# Fitting a helical minibinder to a Lactobacillus HicB antitoxin

How do you cover a greasy patch of protein when charged and polar groups run through it? That is the problem posed by this site on a Lactobacillus HicB family antitoxin, from a type II toxin-antitoxin system. Its helical surface mixes methionines, leucines and a cysteine with aspartate, while the neighboring strand and loops present hydrogen-bonding groups. A binder has to bury the hydrophobic atoms without leaving the polar ones stripped of water and unpartnered.

The target sequence, which may be one domain of the protein: MQEKDLLTYPVVIWPAEKGYNVFVPDLRANGLATQGTSLDNAIYMAGDLIGCMLADTTNYPKATPLDEVVIPAEAKKAITTLISINIKDYRNGDEYDEK

The starting minibinder, 73 residues long: FSGFESVEDFAREAKRRLEELKNAEDLSERERQMALFELIRAIFAVIAEEPLEPEERRELKALARESYKAALA

Structure prediction before any mutation:
């Protein structure tokens, strides 16, 4: 197995007044939050948050097992799911090669 | 995003806030981390809700990443 390009983390998603809240517990120090305009967008934004935060490091946080994830008290009707991203997709975001 | 006329104005204010928080000596570590996490949430709310040019998206993501690293320092 070569260098792992796929990172997988549990996320918590629940309805908001407009759209959906997203929480990623393993992004330090109490998890990080984002949001999406629809469920599909929320799933995309969860991956985007993970990739953005971890793109320039090789010291990835350990993923909490899905069944050990603590649901925030405000997360009513929450679902938990696993999100996988390819970290290489995020490493090129601000790279510029000048001659 | 309310209160800004453009993504450019938001990004400028986000950068200013990041530098303020990086240099804040009158905040506890916990207060500084919470403020940085709120900044990240605000940035990603704009990323999720606004139509962005590729350069604008890249700039906002770079600011969010820098804020995350500052919170871990």
């Amino acid at each position: 197995m070569q260098e792992k390009d796929l990172l997988t983390y549990p996320v918590v998603i629940w309805p908001a007044e407009k759209g959906y809240n997203v929480f990623v517990p393993d992004l330090r120090a109490n998890g990080l939050a984002t949001q999406g305009t629809s469920l599909d967008n929320a799933i995309y934004m969860a991956g985007d948050l993970i990739g953005c935060m971890l793109a320039d490091t090789t010291n990835y946080p350990k993923a909490t097992p899905l069944d050990e994830v603590v649901i925030p008290a405000e997360a009513k009707k929450a679902i938990t799911t696993l999100i996988s991203i390819n970290i290489k997709d995020y490493r090129n975001g601000d790279e510029y090669d000048e001659k | 995003f309310s209160g800004f006329e453009s993504v450019e104005d938001f990004a400028r204010e986000a950068k200013r806030r990041l530098e303020e928080l990086k240099n804040a000596e009158d905040l506890s570590e916990r207060e500084r981390q919470m403020a940085l996490f709120e900044l990240i949430r605000a940035i990603f709310a704009v990323i999720a809700e606004e139509p962005l040019e590729p350069e604008e998206r890249r700039e906002l993501k770079a600011l969010a990443r820098e804020s995350y690293k500052a919170a871990l320092a």

Every structure here is predicted, and every outcome reflects a computed assessment of the interface rather than a measurement.

The binder meets the target through helices 2 and 3. Each mutant is made from the best design so far, the incumbent, and compared with it. Substitutions always refer to the binder.

## F44Y/Y68I

With F44Y/Y68I, predicted binding is far weaker. In the incumbent, F44 on helix 2 lies against target M45, D48, L49, C52 and M53, while Y68 on helix 3 covers target L27, L32 and M53. The mutant adds a hydroxyl to one ring and replaces the other with a shorter, branched side chain. It cannot be placed reliably on the target, and the two effects cannot be separated here.

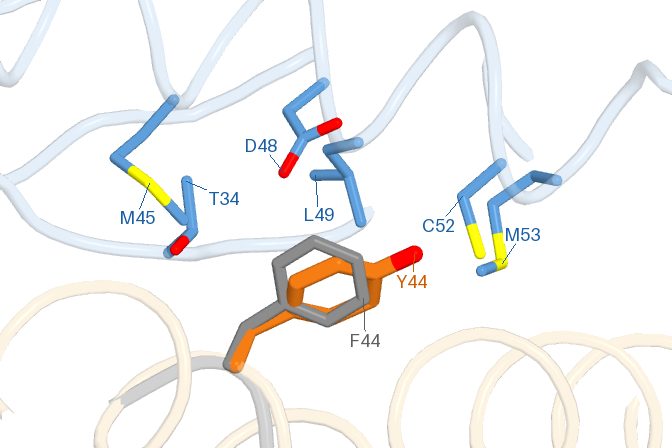
F44Y, laid onto the incumbent's pose near target M45, D48 and C52, with the old side chain gray, the new one orange and target residues blue. Only one of the repeated predictions is pictured each time, with dashes for its possible hydrogen bonds; the text goes by what most predictions agree on, which may be fewer bonds.

## F37W/Y68E

The calculation strongly disfavors F37W/Y68E. F37 on helix 2 normally touches target R28, A29 and L32, adjoining the patch under binder Y68. No trustworthy pose emerges for the mutant. A glutamate would plausibly be costly to bury among leucines and methionine, though the larger tryptophan could also be responsible.

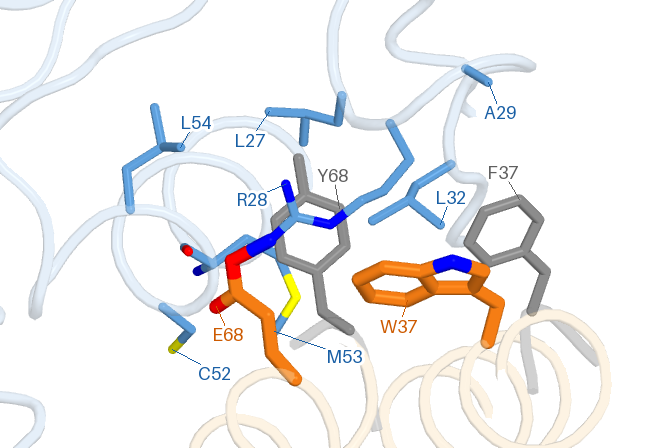
Y68E and F37W beside target L27, R28, L32 and M53.

## F44Y/E66N

Computed binding goes up with F44Y/E66N, which becomes the incumbent. Binder Y44 keeps most of the phenylalanine's neighbors, exchanges target M53 for T34, and hydrogen bonds to target D48. Position 66 on helix 3 has no steady target contact before or after, and binder Y68 loses touch with target L27.

The tyrosine is the likelier contributor, since it can cover hydrophobic surface while partnering an acid, but it is not tested alone. Its success here suggests that Y68I was the trouble in the first mutant.

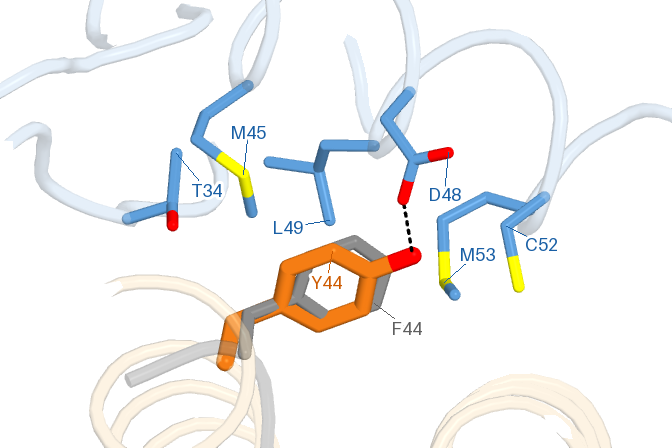
F44Y among target T34, M45, D48, L49, C52 and M53.

## A14S/R41I/E49W

A14S/R41I/E49W is predicted to stabilize the complex, and all three substitutions are carried forward. On helix 2, W49 hydrogen bonds to target Q35 as the glutamate did, and its broad indole also reaches target K18, G19 and T37. I41 gives up the arginine's hydrogen bond to target N21 but rests against target L32 as well as A33, a natural match for an aliphatic side chain.

Elsewhere, binder I40 meets target M53, and binder Y44 gains backbone-mediated hydrogen bonds with target T34 and D48. Position 14 on helix 1 stays outside the interface. Better packing along helix 2 is a reasonable explanation, though no single substitution can claim it.

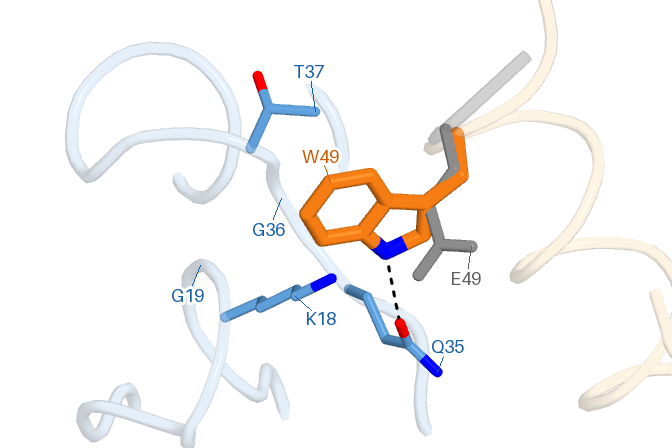
E49W next to target K18, G19, Q35 and T37.

## R57E

R57E makes predicted binding weaker. R57 on helix 3 forms a salt bridge with target D48 and a hydrogen bond with the target's own Y44. Glutamate loses both and only grazes that tyrosine, while binder Y44 loses contact with target C52. The acidic side chain of target D48 appears to prefer a positive neighbor.

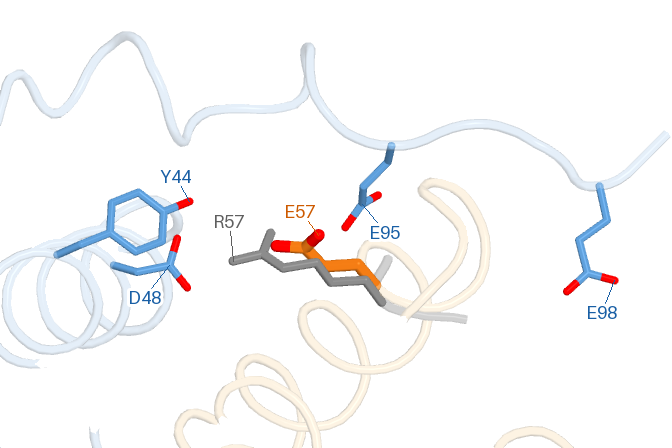
R57E with target Y44, D48, E95 and E98.

## A48F/R65F

Computed binding drops sharply for A48F/R65F. A48 on helix 2 is tucked against target Q35 and M45, and R65 on helix 3 hydrogen bonds to the backbone of target C52 while lying along target D56. The mutant's placement is too uncertain to read contacts from. Phenylalanine may be too bulky at 48, and at 65 its ring cannot donate the hydrogen bond.

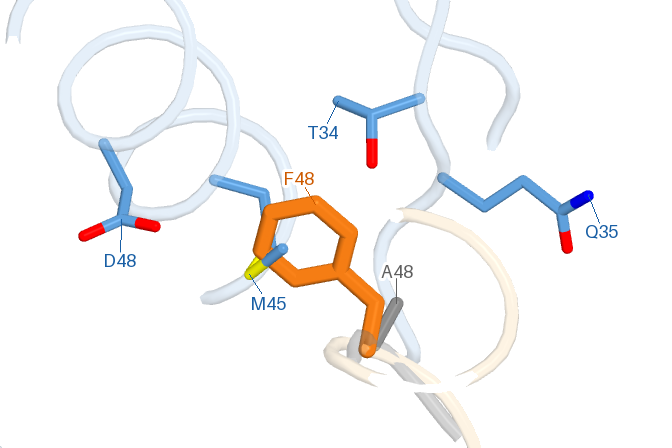
A48F, laid onto the incumbent's pose, with target T34, Q35, M45 and D48.

## Y44L

On its own, Y44L is predicted to be very harmful. Leucine touches target T34, L49 and M53 but gives up M45, D48 and C52, along with all of the tyrosine's hydrogen bonds. Binder I40, I41 and A48 lose contacts too. Hydrophobic character alone seems insufficient here: the tyrosine's shape and polarity probably help seat this whole stretch of helix 2.

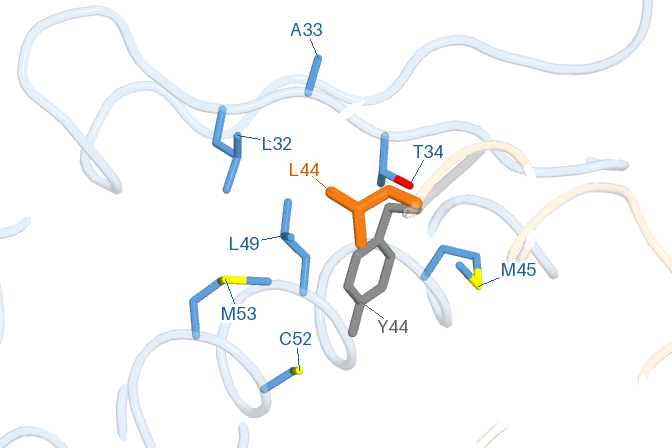
Y44L surrounded by target T34, M45, L49, C52 and M53.

## A48N/K69Y

Predicted binding is much weaker with A48N/K69Y. The mutant puts a larger, polar group where A48 meets target Q35 and M45, and removes the charge that lets K69, on helix 3, pair with target D56. Either could be costly, and without a dependable pose the cause stays open.

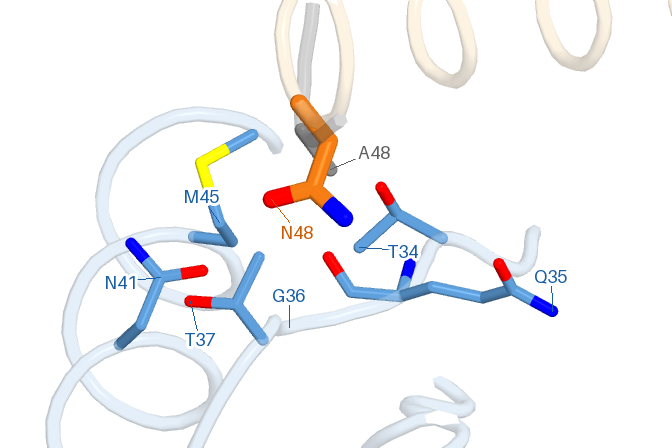
A48N near target Q35, T37, N41 and M45.

## I41V/Y44L/R65M

I41V/Y44L/R65M is heavily disfavored by the calculation, which finds no convincing arrangement of the pair. Y44L was already very damaging alone and could account for this. Shortening I41 beside target L32 and A33, or removing R65's hydrogen bond to target C52, may add to the cost.

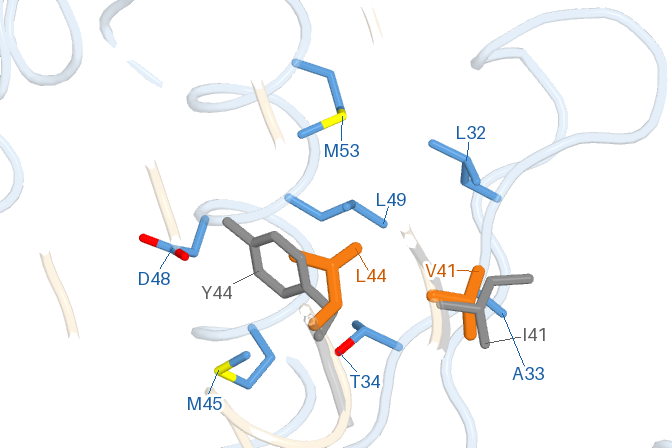
Y44L and I41V, laid onto the incumbent's pose, with target L32, A33, M45 and D48.

## F37A

F37A is predicted to be helpful, and the mutant takes over as incumbent. The phenylalanine touched target R28 and L32, whereas alanine keeps only R28. Binder Y68 gains target L54, while binder Y68 and L72 both leave target R28 and binder I40 leaves target M53. Removing the ring may let the helices settle differently, but these contacts do not clearly explain the gain.

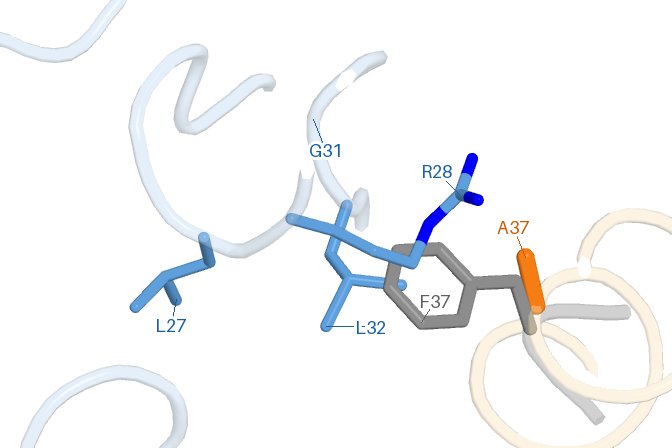
F37A beside target L27, R28, G31 and L32.

## Y44F/W49L/R65F

Computed binding goes down with Y44F/W49L/R65F. F44 preserves the tyrosine's packing and its backbone hydrogen bond to target T34, but no longer hydrogen bonds to target D48. L49 retains only a nonpolar contact with target Q35. F65 lies against target M53, D56 and T57 without the arginine's bond to the target backbone, and binder K69 loses its salt bridge. Together, these changes suggest that nonpolar contact does not make up for the lost polar pairings and the tryptophan's reach.

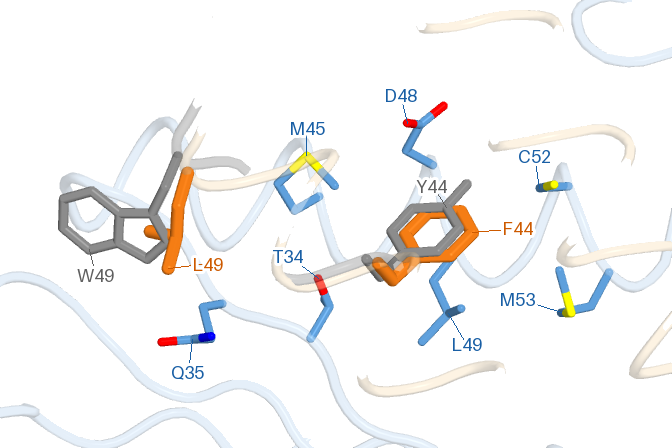
Y44F and W49L with target T34, Q35, M45 and D48.

## K15R

K15R leaves predicted binding essentially unchanged, so the incumbent stays. Neither lysine nor arginine makes steady target contact from this helix 1 position. A salt bridge appears between binder R65 and target E95, without evident benefit.

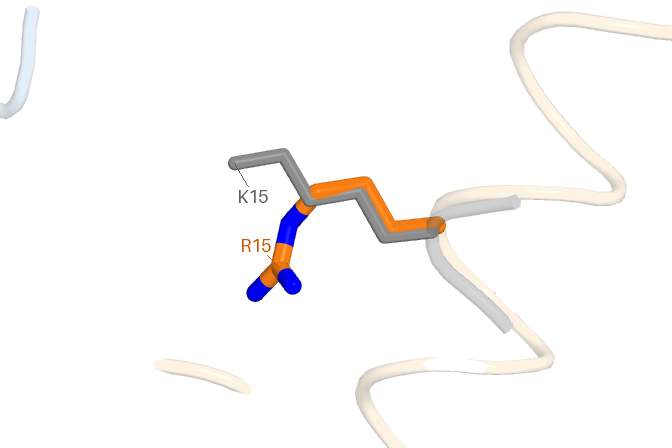
K15R, with no target residue close enough to draw.

## L63I

L63I is predicted to be harmless, but it offers no advantage and is not kept. Although it belongs to helix 3, position 63 does not engage the target with either side chain. Binder I40 regains target M53, to little effect.

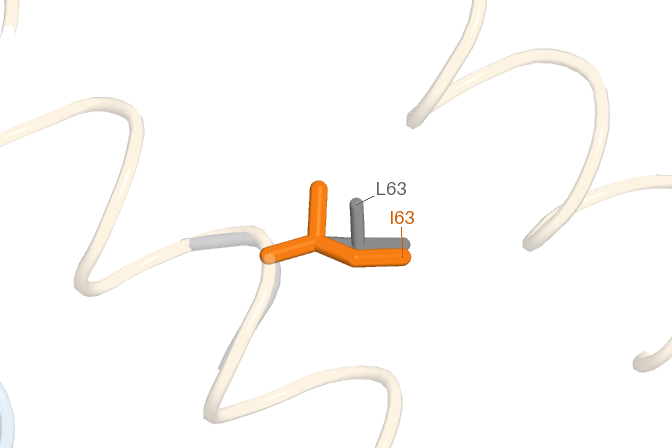
L63I, with no target residue within drawing range.

## I40V/Y44E

I40V/Y44E is predicted to destabilize the complex severely, and no reliable binding geometry results. Valine trims a helix 2 side chain that touches target L32. Glutamate at 44 is the stronger suspect, because it removes the ring and would bring a negative charge into a largely hydrophobic patch beside target D48.

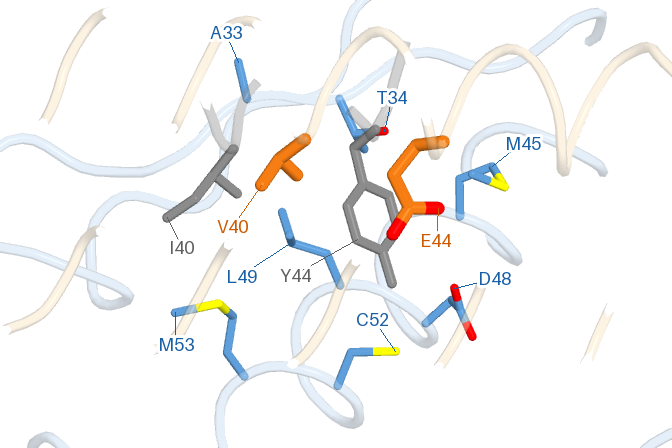
Y44E and I40V near target T34, M45, D48, L49 and M53.

## A64V

A64V makes predicted binding far weaker. The alanine on helix 3 only brushes target M53, while valine presses against target C52 and M53. Binder Y68 gains contacts with target L27, but on helix 2, binder Y44 loses its backbone hydrogen bond to target T34 and A48 parts from target M45. The added bulk seems to wedge the binder out of position, so more local contact yields a poorer overall fit.

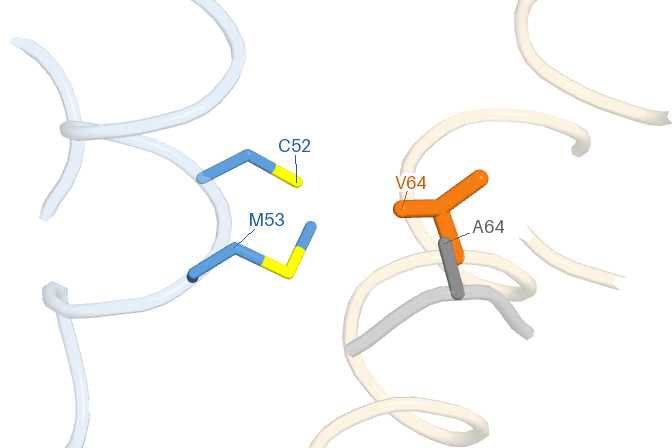
A64V facing target C52 and M53.

## R57M/K69Y

The calculation disfavors R57M/K69Y. Methionine at 57 has no lasting target contact, forfeiting the arginine's links to target D48 and Y44. Y69 replaces the salt bridge to target D56 with a hydrogen bond to its backbone, and also touches target T57. Binder R65 picks up a salt bridge to D56, and binder Q33 a backbone hydrogen bond to target R28, while binder A48 loses target M45. The new contacts apparently fall short of replacing the original charge pairs.

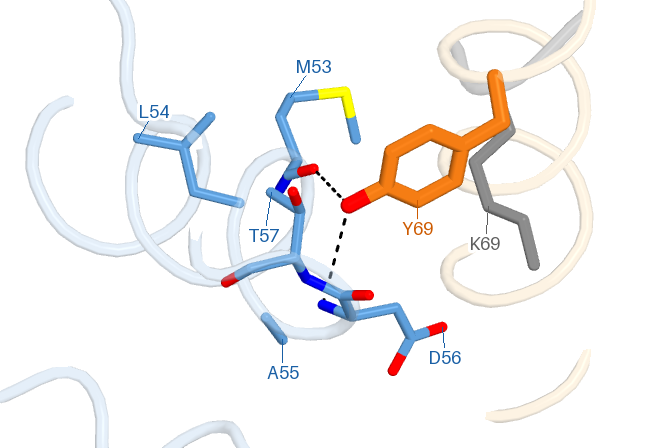
K69Y alongside target A55, D56 and T57.

## Q33W/R65Y

With Q33W/R65Y, computed binding falls steeply. Q33 on helix 2 hardly reaches target R28, whereas tryptophan spreads across target R28, A29 and L32. Y65 contacts target M53 and D56 but lacks the hydrogen bond to target C52. Meanwhile, binder Y44 loses its backbone-mediated bonds with target T34 and D48. As with A64V, new packing seems to disturb the central tyrosine, though either substitution could be the cause.

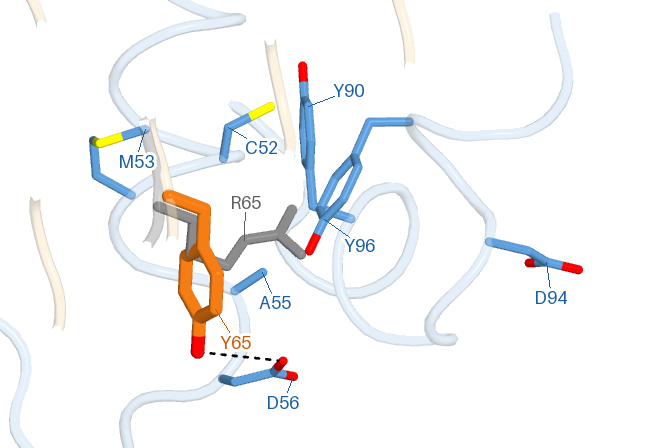
R65Y near target C52, M53, D56 and Y90.

## S2N/E59Q/L63I

Predicted binding holds about level with S2N/E59Q/L63I, which is not adopted. Position 2 sits in a loop, 59 and 63 sit on helix 3, and none has steady target contact before or after. Binder K61 gains a salt bridge to target E95 that brings no clear improvement.

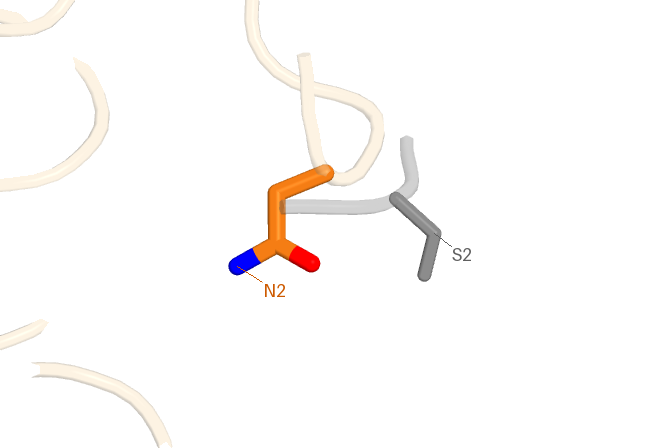
S2N, with no target residue near enough to be shown.

## The resulting design: A14S/F37A/R41I/F44Y/E49W/E66N

The best design overall is the incumbent established by F37A: FSGFESVEDFARESKRRLEELKNAEDLSERERQMALAELIIAIYAVIAWEPLEPEERRELKALARNSYKAALA

Its predicted binding is far stronger than that of the starting design, and its interface is modelled with confidence.

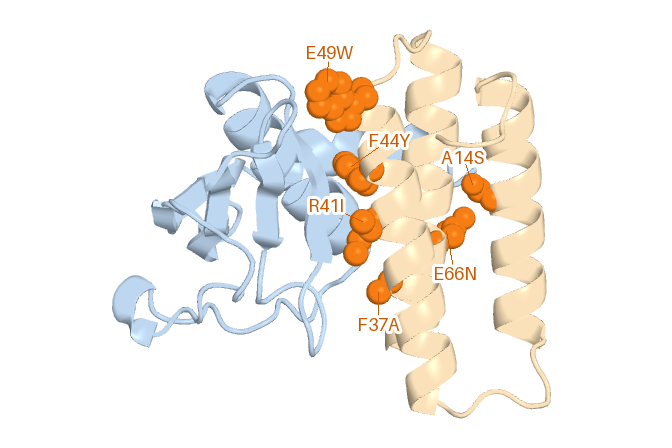
The whole final complex, with the target pale blue, the binder pale orange and the side chains that differ from the start as orange spheres.

## What this target wants from a binder

The predictions favor an interface centered on a tyrosine at binder position 44, covering target M45, L49 and C52 while hydrogen bonding to target D48. Along the same helix, they favor tryptophan at 49, reaching target Q35 and the adjacent loops, together with isoleucine at 41 against target A33, although those two arrived jointly. Binder I40 and I47 add aliphatic contact with target L32 and M45, and alanine is preferred to phenylalanine at 37.

On helix 3, the favored pattern is positive charge beside an aromatic ring. Binder R57 and K61 pair with target D48, K69 pairs with target D56, R65 bonds to the backbone of target C52, and Y68 covers target L32, M53 and L54. Of these, only R57 is tested in isolation.

The calculations argue against leucine or an acid at 44, an acid at 57, and added bulk at 64. Evidence from combined substitutions also supports keeping 48 small, 65 and 69 basic, and 68 aromatic. Conservative changes away from the interface make little predicted difference, and extra contacts are best avoided when they come at the expense of the central tyrosine's hydrogen bonds.